User: The target is a family C56 peptidase from Alphaproteobacteria, possibly a single domain of it.

Target sequence: MSNLSAFKGKKIAIMVASGFNEEQFLIVQKTILAAEGSYTIISRDIGTTNGWASEKWGLSYPVDQSVSETLAIDYDALIIPGGANQIETLSNDLHVRRILRAFLRENEPVALAGVSTMLLTTIDAAKGRKVAASDADSALLIAAGAEIIDQPTVKDQNLISATSGEAGISDLLEMLAQAIKESAN

Starting binder sequence: SIEEEIDAEIREVLSKLDPKTLESLKEIARNGQVKDHLFKKLMMVLRQALRSKGVSEEEIRERAIRELKAA

Advisor: All structures and binding changes here come from computer prediction, not from lab measurement.

User: Can I order V45E without worrying about losing binding?

Advisor: No, binding is predicted to drop. In the parent, Val45 sits in the binder's third helix and rests against the target's Thr121 and Leu140. With glutamate there, the prediction finds no reliable way to dock the binder. A charged group is costly to bury, and this largely nonpolar patch probably offers it little in exchange for the water it gives up. Valine stays.

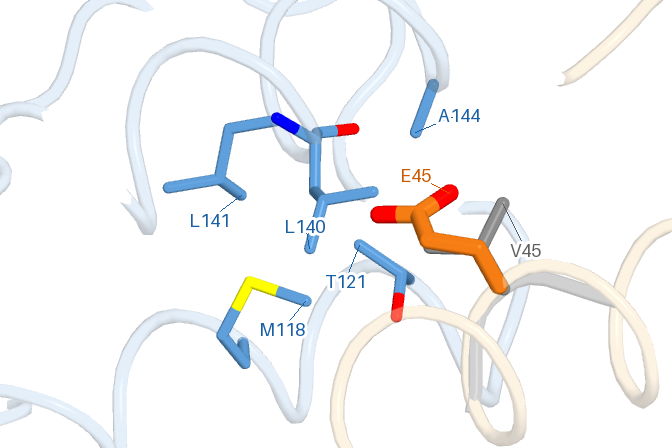
V45E laid onto the parent's pose near the target's Thr121, Leu140 and Ala144, with the old side chain in gray, the new one in orange and target residues in blue. Here and below, any dashes link polar atoms that lie close in one sampled model; the text goes by what most predictions agree on, which may be fewer bonds.

User: Explain what E57D does to binding.

Advisor: It leaves predicted binding about unchanged. Glu57, in the binder's fourth helix, lies near the target's Glu88, a pairing of like charges. The shorter aspartate makes no consistent contact with the target. Easing that repulsion brings no clear benefit, so it was probably minor, and the parent keeps Glu57.

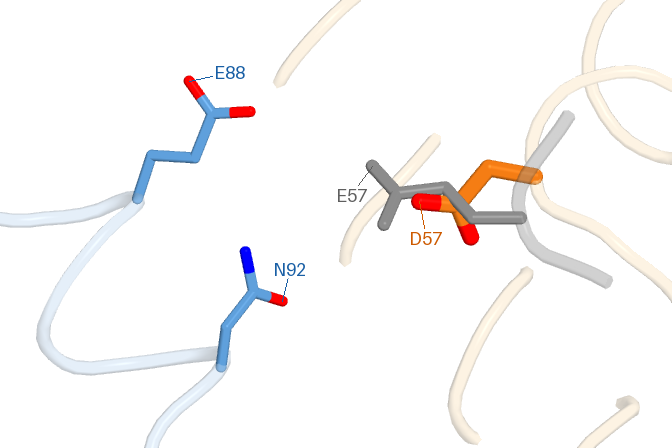
E57D with the target's Glu88 and Asn92.

User: Label K41I as a gain, a loss or neutral for binding.

Advisor: A predicted loss. Lys41, in the binder's third helix, does two jobs: its hydrocarbon stem lies against the target's Val115, Met118 and Leu140, and its charged tip forms a salt bridge with the target's Asp137. Isoleucine is hydrophobic, but it is shorter, branched and uncharged, and this candidate has no dependable bound position. The site seems to need lysine's reach, its charge or both, so the mutation is dropped.

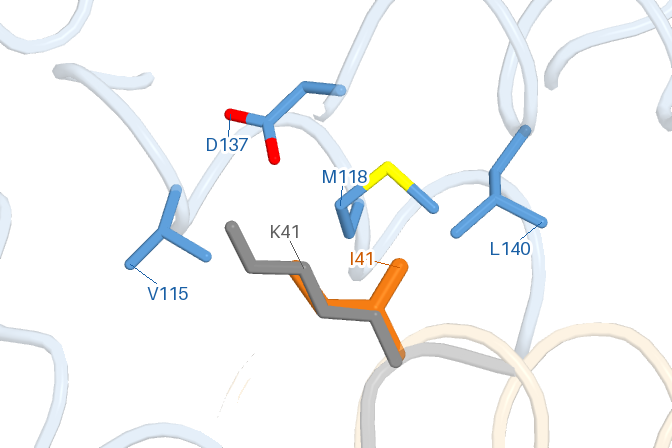
K41I with the target's Val115, Met118, Asp137 and Leu140.

User: How does K41N/R47L fare against the parent?

Advisor: It fares worse in the prediction, with no trustworthy complex emerging. Asparagine lacks both the long stem and the charge of Lys41. Further along the same binder helix, leucine cannot make the hydrogen bonds that Arg47 forms with the target's Ser91 and Asn92. Either change could hurt, and this candidate cannot separate them. Neither is kept.

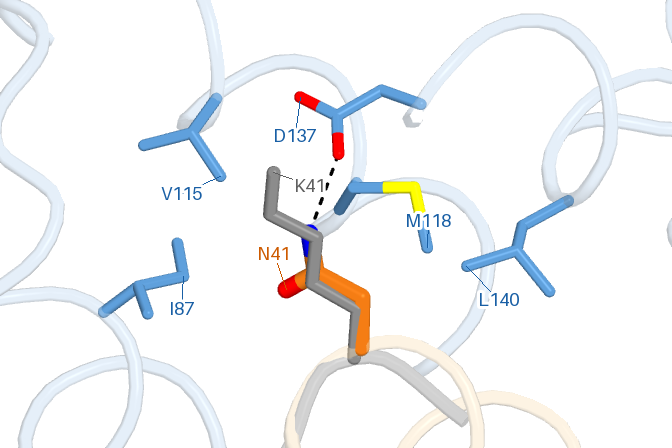
K41N with the target's Ile87, Val115, Met118, Asp137 and Leu140.

User: Would Q48P be a step backward for this binder?

Advisor: No, it is a predicted step forward. Gln48, in the binder's third helix, touches the target's Thr121 and Thr122 and hydrogen-bonds to its Asp124. Proline keeps only the Thr122 contact, but the backbone of the binder's Met44 gains a hydrogen bond to Thr121.

Proline usually strains a helix because it has no amide hydrogen to offer the carbonyl one turn earlier. Here that carbonyl belongs to Met44, so the mutation may free it to bond with the target instead. This candidate becomes the parent.

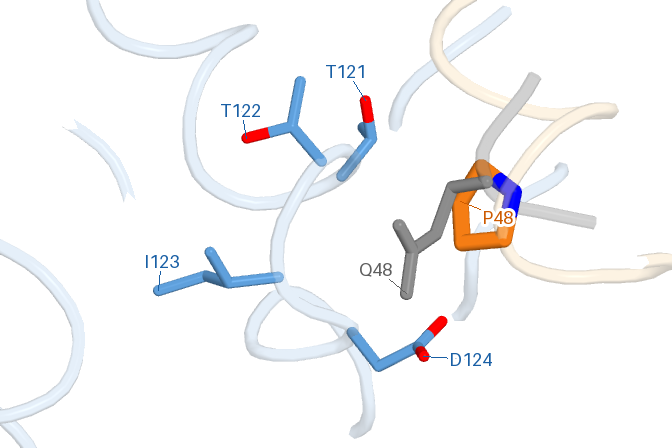
Q48P with the target's Thr121, Thr122, Ile123 and Asp124.

User: Can I order V45Y and count on keeping binding?

Advisor: No, binding is expected to fall sharply. In the current parent, Val45 nestles among the target's Thr121, Leu140 and Ala144. With tyrosine, no convincing docked arrangement appears. The ring is probably too large for the space, which suggests that size matters here as well as polarity. The parent keeps valine.

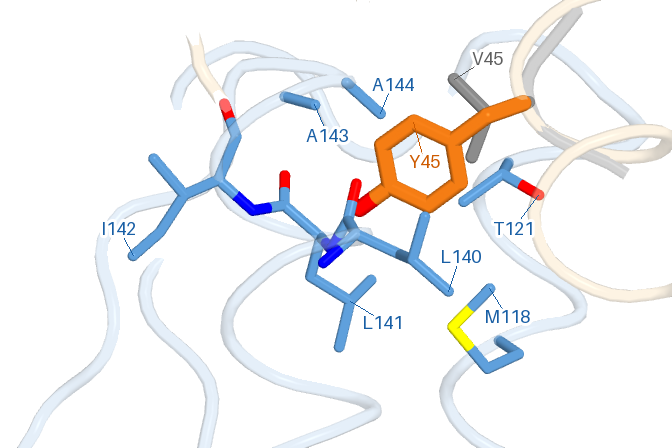
V45Y laid onto the parent's pose, with the target's Met118, Thr121, Leu140 and Ala144.

User: Explain how K40I affects binding.

Advisor: It greatly enhances predicted binding. Lys40, in the binder's third helix, lies against the target's Glu88 and forms a salt bridge with it. Isoleucine keeps the contact but gives up the bridge, and the binder's Arg51 also loses its salt bridge to the target's Asp124.

The contacts alone do not explain so large a gain. Exposed salt bridges are often worth little, and a less flexible, nonpolar side chain may sit better against the carbon portion of Glu88. K40I joins Q48P in the parent.

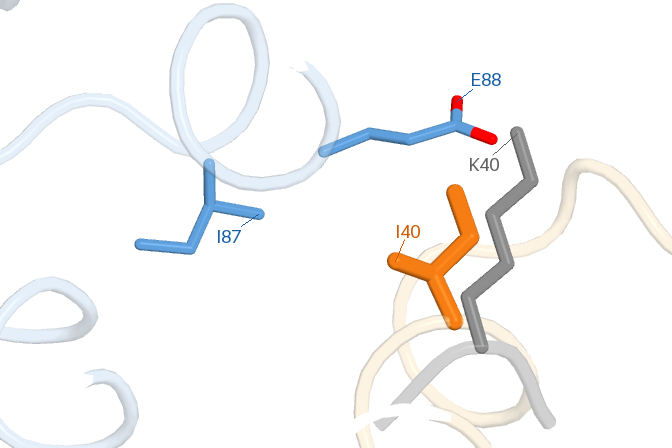
K40I with the target's Ile87 and Glu88.

User: Is M44I a gain, a loss or neutral?

Advisor: A loss, by prediction. The binder's Met44 reaches among the target's Ile87, Ser91, Met118, Leu119 and Thr122, while its backbone bonds to Thr121. Isoleucine holds on to only Ile87 and Ser91. Nearby, the binder's Lys41 loses the target's Met118, and Val45 loses Thr121.

A new hydrogen bond from the binder's His37 to the target's Asn85 does not compensate. A shorter, branched side chain apparently cannot fill the pocket as methionine does, so Met44 stays.

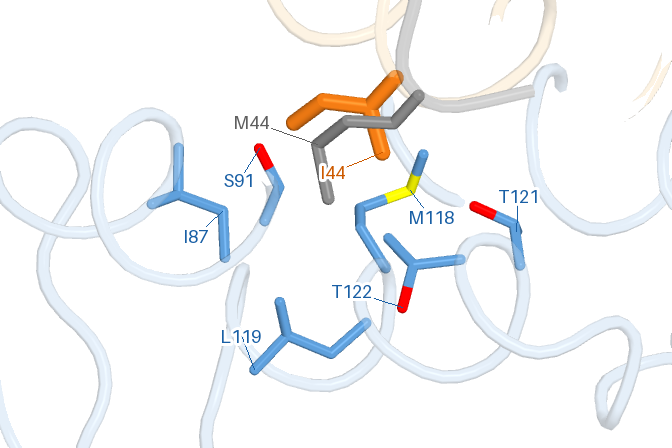
M44I with the target's Ile87, Ser91, Met118, Leu119, Thr121 and Thr122.

User: Could you briefly describe how D18Y/K41M compares with the parent?

Advisor: It fares far worse in the prediction, and its placement on the target becomes uncertain. Asp18, in a binder loop, only grazes the target's Ala139, and tyrosine adds bulk there. Methionine resembles the stem of Lys41 but cannot form its salt bridge with the target's Asp137.

Every candidate lacking that lysine has done worse, which is consistent with its charge mattering, although Tyr18 may share the blame here. Both mutations are dropped.

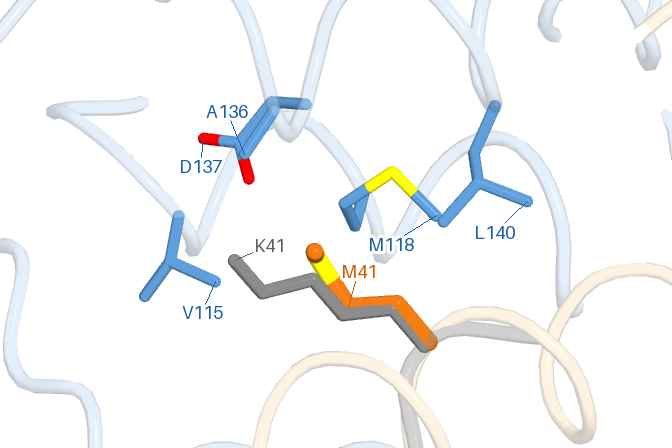
K41M with the target's Val115, Met118, Ala136, Asp137 and Leu140.

User: Would V45M be a step backward?

Advisor: Yes, predicted binding worsens. Methionine keeps valine's contacts with the target's Thr121 and Leu140 and extends to Ala143. The binder's Leu38, Arg47 and Pro48 also pick up contacts. However, its Leu17, Thr21 and Lys41 lose touch with the target's Leu140, Ala139 and Val115, respectively.

The longer side chain seems to shift how the binder sits. Together with the glutamate and tyrosine results, this points to a site suited to something small and nonpolar, and Val45 remains.

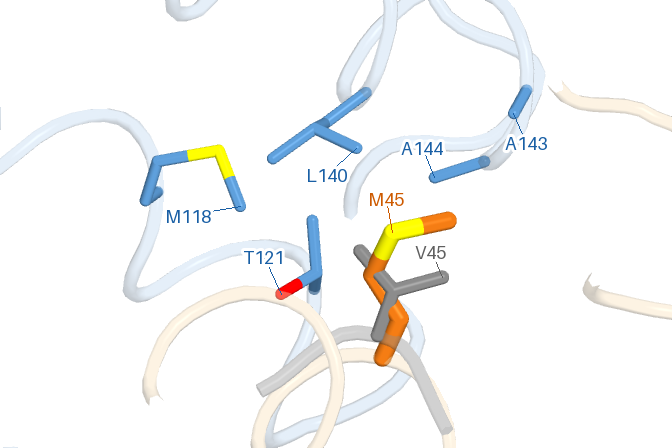
V45M with the target's Met118, Thr121, Leu140, Ala143 and Ala144.

User: Can I order A49I without putting binding at risk?

Advisor: Yes, the prediction is that binding improves. Neither alanine nor isoleucine at this position in the binder's third helix makes lasting contact with the target. The changes are next door: the binder's Arg47 now leans against the target's Arg97 and Thr122, and Pro48 meets Asp124. The effect is presumably indirect, perhaps through packing within the binder that adjusts the helix. A49I is carried forward with Q48P and K40I.

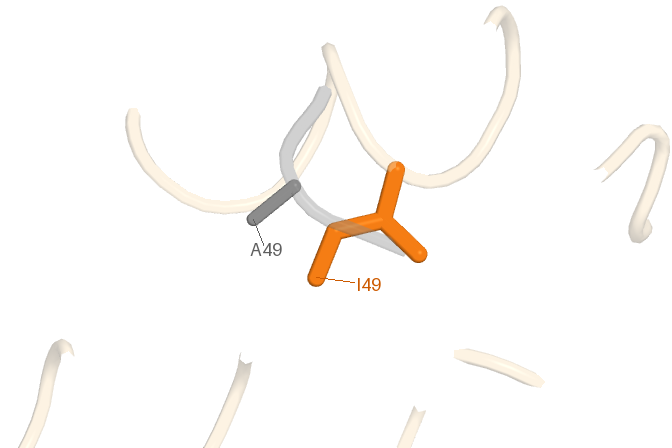
A49I, with no target residue near enough to be drawn.

User: Explain what E57R does to the interaction.

Advisor: It severely impairs predicted binding. The binder's Glu57 only brushes the target's Asn92, and arginine does the same. Elsewhere, the contacts that came with A49I disappear: Arg47 leaves the target's Arg97 and Thr122, and Pro48 leaves Asp124.

Since aspartate was tolerated in an earlier parent, negative charge here may help position the binder's arginine-rich surface, and reversing it may disturb that arrangement. The direct contacts do not settle this. Glu57 stays.

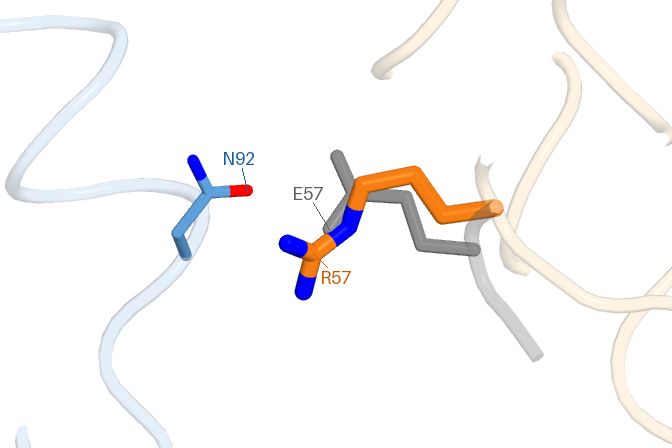
E57R with the target's Asn92.

User: Label L38P as gain, loss or neutral.

Advisor: A large predicted loss. Leu38, early in the binder's third helix, makes only glancing contact with the target's Leu140, and proline loses it. The binder's His37 gains a hydrogen bond to the backbone of the target's Ala84, but Arg47 and Pro48 again lose their recently gained contacts.

Effects that far along the helix suggest that proline distorts it, or that leucine was supporting the binder's own fold. The mutation is not kept.

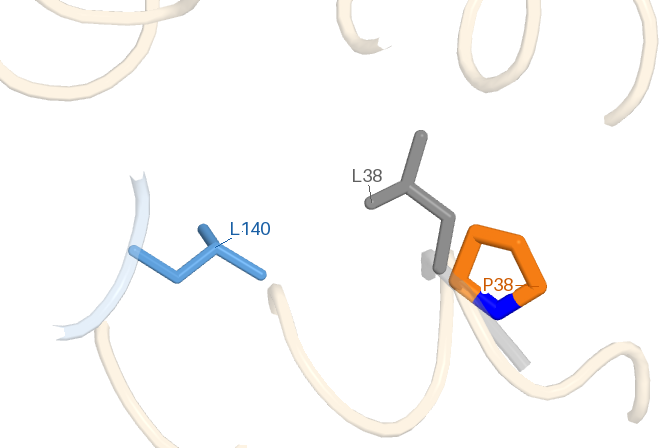
L38P with the target's Leu140.

User: In short, how does M44L fare next to the parent?

Advisor: It is predicted to fare far worse. Leucine keeps the contacts of the binder's Met44 with the target's Ser91, Met118 and Thr122, plus the backbone bond to Thr121, but it misses Ile87 and Leu119. The binder's Arg47 also loses its hydrogen bond to the target's Ser91 backbone and its contacts with Arg97 and Thr122.

Both branched replacements fail to reach Leu119, so the pocket probably favors methionine's long, flexible shape over hydrophobicity alone. The parent is unchanged.

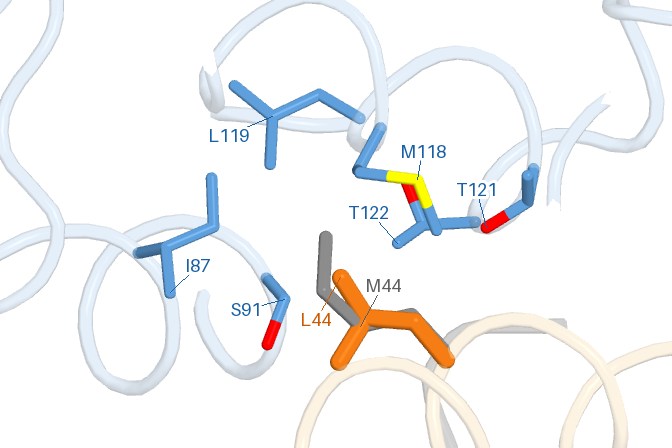
M44L with the target's Ile87, Ser91, Met118, Leu119, Thr121 and Thr122.

User: Would I65V set this binder back?

Advisor: No, in the prediction it is more like standing still. Position 65 is in the binder's fourth helix, and neither residue engages the target. Removing one carbon there appears to matter little, and the parent retains Ile65.

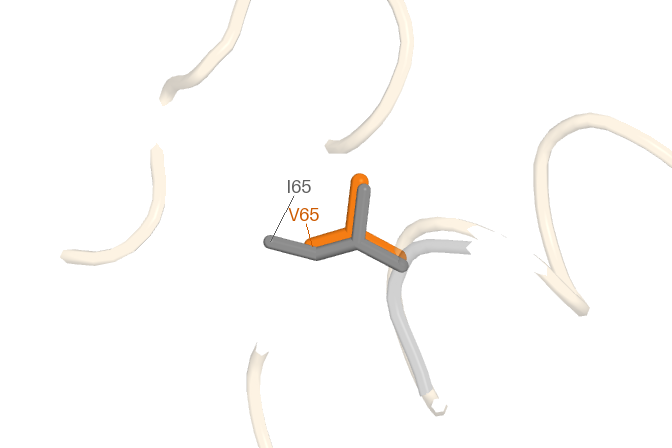
I65V, with no target residue within drawing range.

User: Can I order H37N without worrying about weaker binding?

Advisor: Yes, binding is predicted to hold about steady. His37, near the start of the binder's third helix, rests against the target's Ala84, which the smaller asparagine only skims. The binder's Leu17 also loses contact with the target's Ala139. Neither contact seems essential, but with nothing gained, the mutation is not adopted.

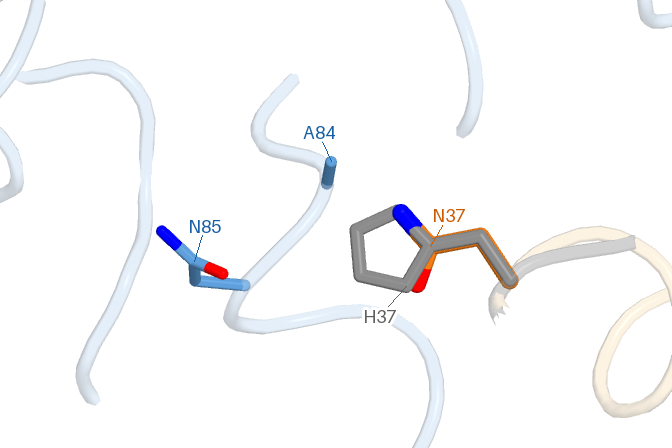
H37N with the target's Ala84 and Asn85.

User: Explain what P19K/H37M does to binding.

Advisor: It enhances predicted binding. Position 19, in the binder's second helix, stays clear of the target as either proline or lysine. Met37 keeps histidine's contact with the target's Ala84 and also reaches Ile87, a hydrophobic partner that suits methionine.

That offers a plausible explanation, but neither mutation is tested alone, and Lys19 could act through the binder's fold. Both are carried forward.

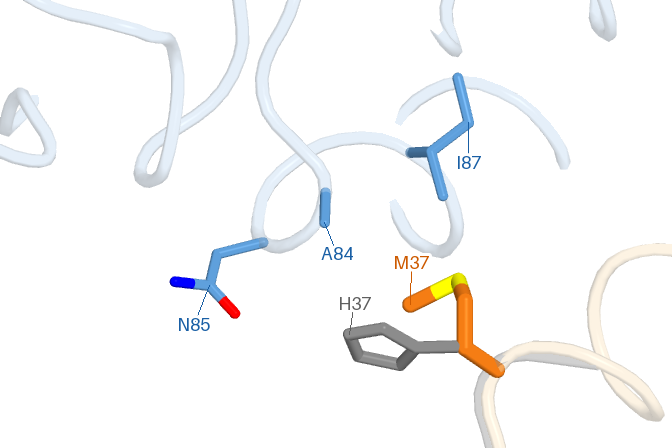
H37M with the target's Ala84, Asn85 and Ile87.

User: Which design comes out best overall?

Advisor: That last candidate, which carries P19K/H37M/K40I/Q48P/A49I. Its predicted binding is far better than the starting binder's, and its interface is modelled with confidence.

Final binder sequence: SIEEEIDAEIREVLSKLDKKTLESLKEIARNGQVKDMLFIKLMMVLRPILRSKGVSEEEIRERAIRELKAA

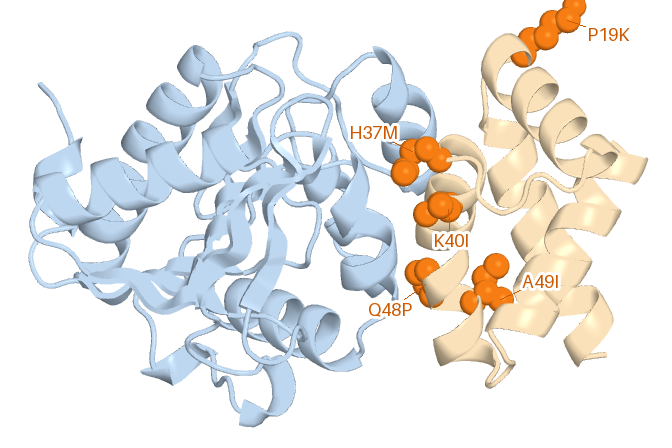
The whole final complex, with the target in pale blue, the binder in pale orange and side chains that differ from the start as orange spheres.

User: What does this target want from a binder?

Advisor: The predictions favor an interface carried by the binder's third helix, with closely fitted side chains at its center. Position 41 favors lysine, lying along the target's Met118 and Leu140 and pairing with Asp137. Position 44 favors methionine, filling the pocket lined by the target's Ile87, Met118, Leu119 and Thr122. Position 45 favors small, nonpolar valine against the target's Thr121 and Leu140.

Around that center, they favor isoleucine at binder position 40 beside the target's Glu88, proline at 48, which may free a backbone carbonyl for the target's Thr121, and isoleucine at 49 as indirect support. The binder's Arg47 bonds to the target's Ser91 and Asn92 and looks worth keeping, though it is never changed alone. Methionine at 37 is favored in combination with Lys19.

The predictions argue against replacing the binder's Lys41, and against branching at 44, bulk or negative charge at 45, proline at 38 and arginine at 57.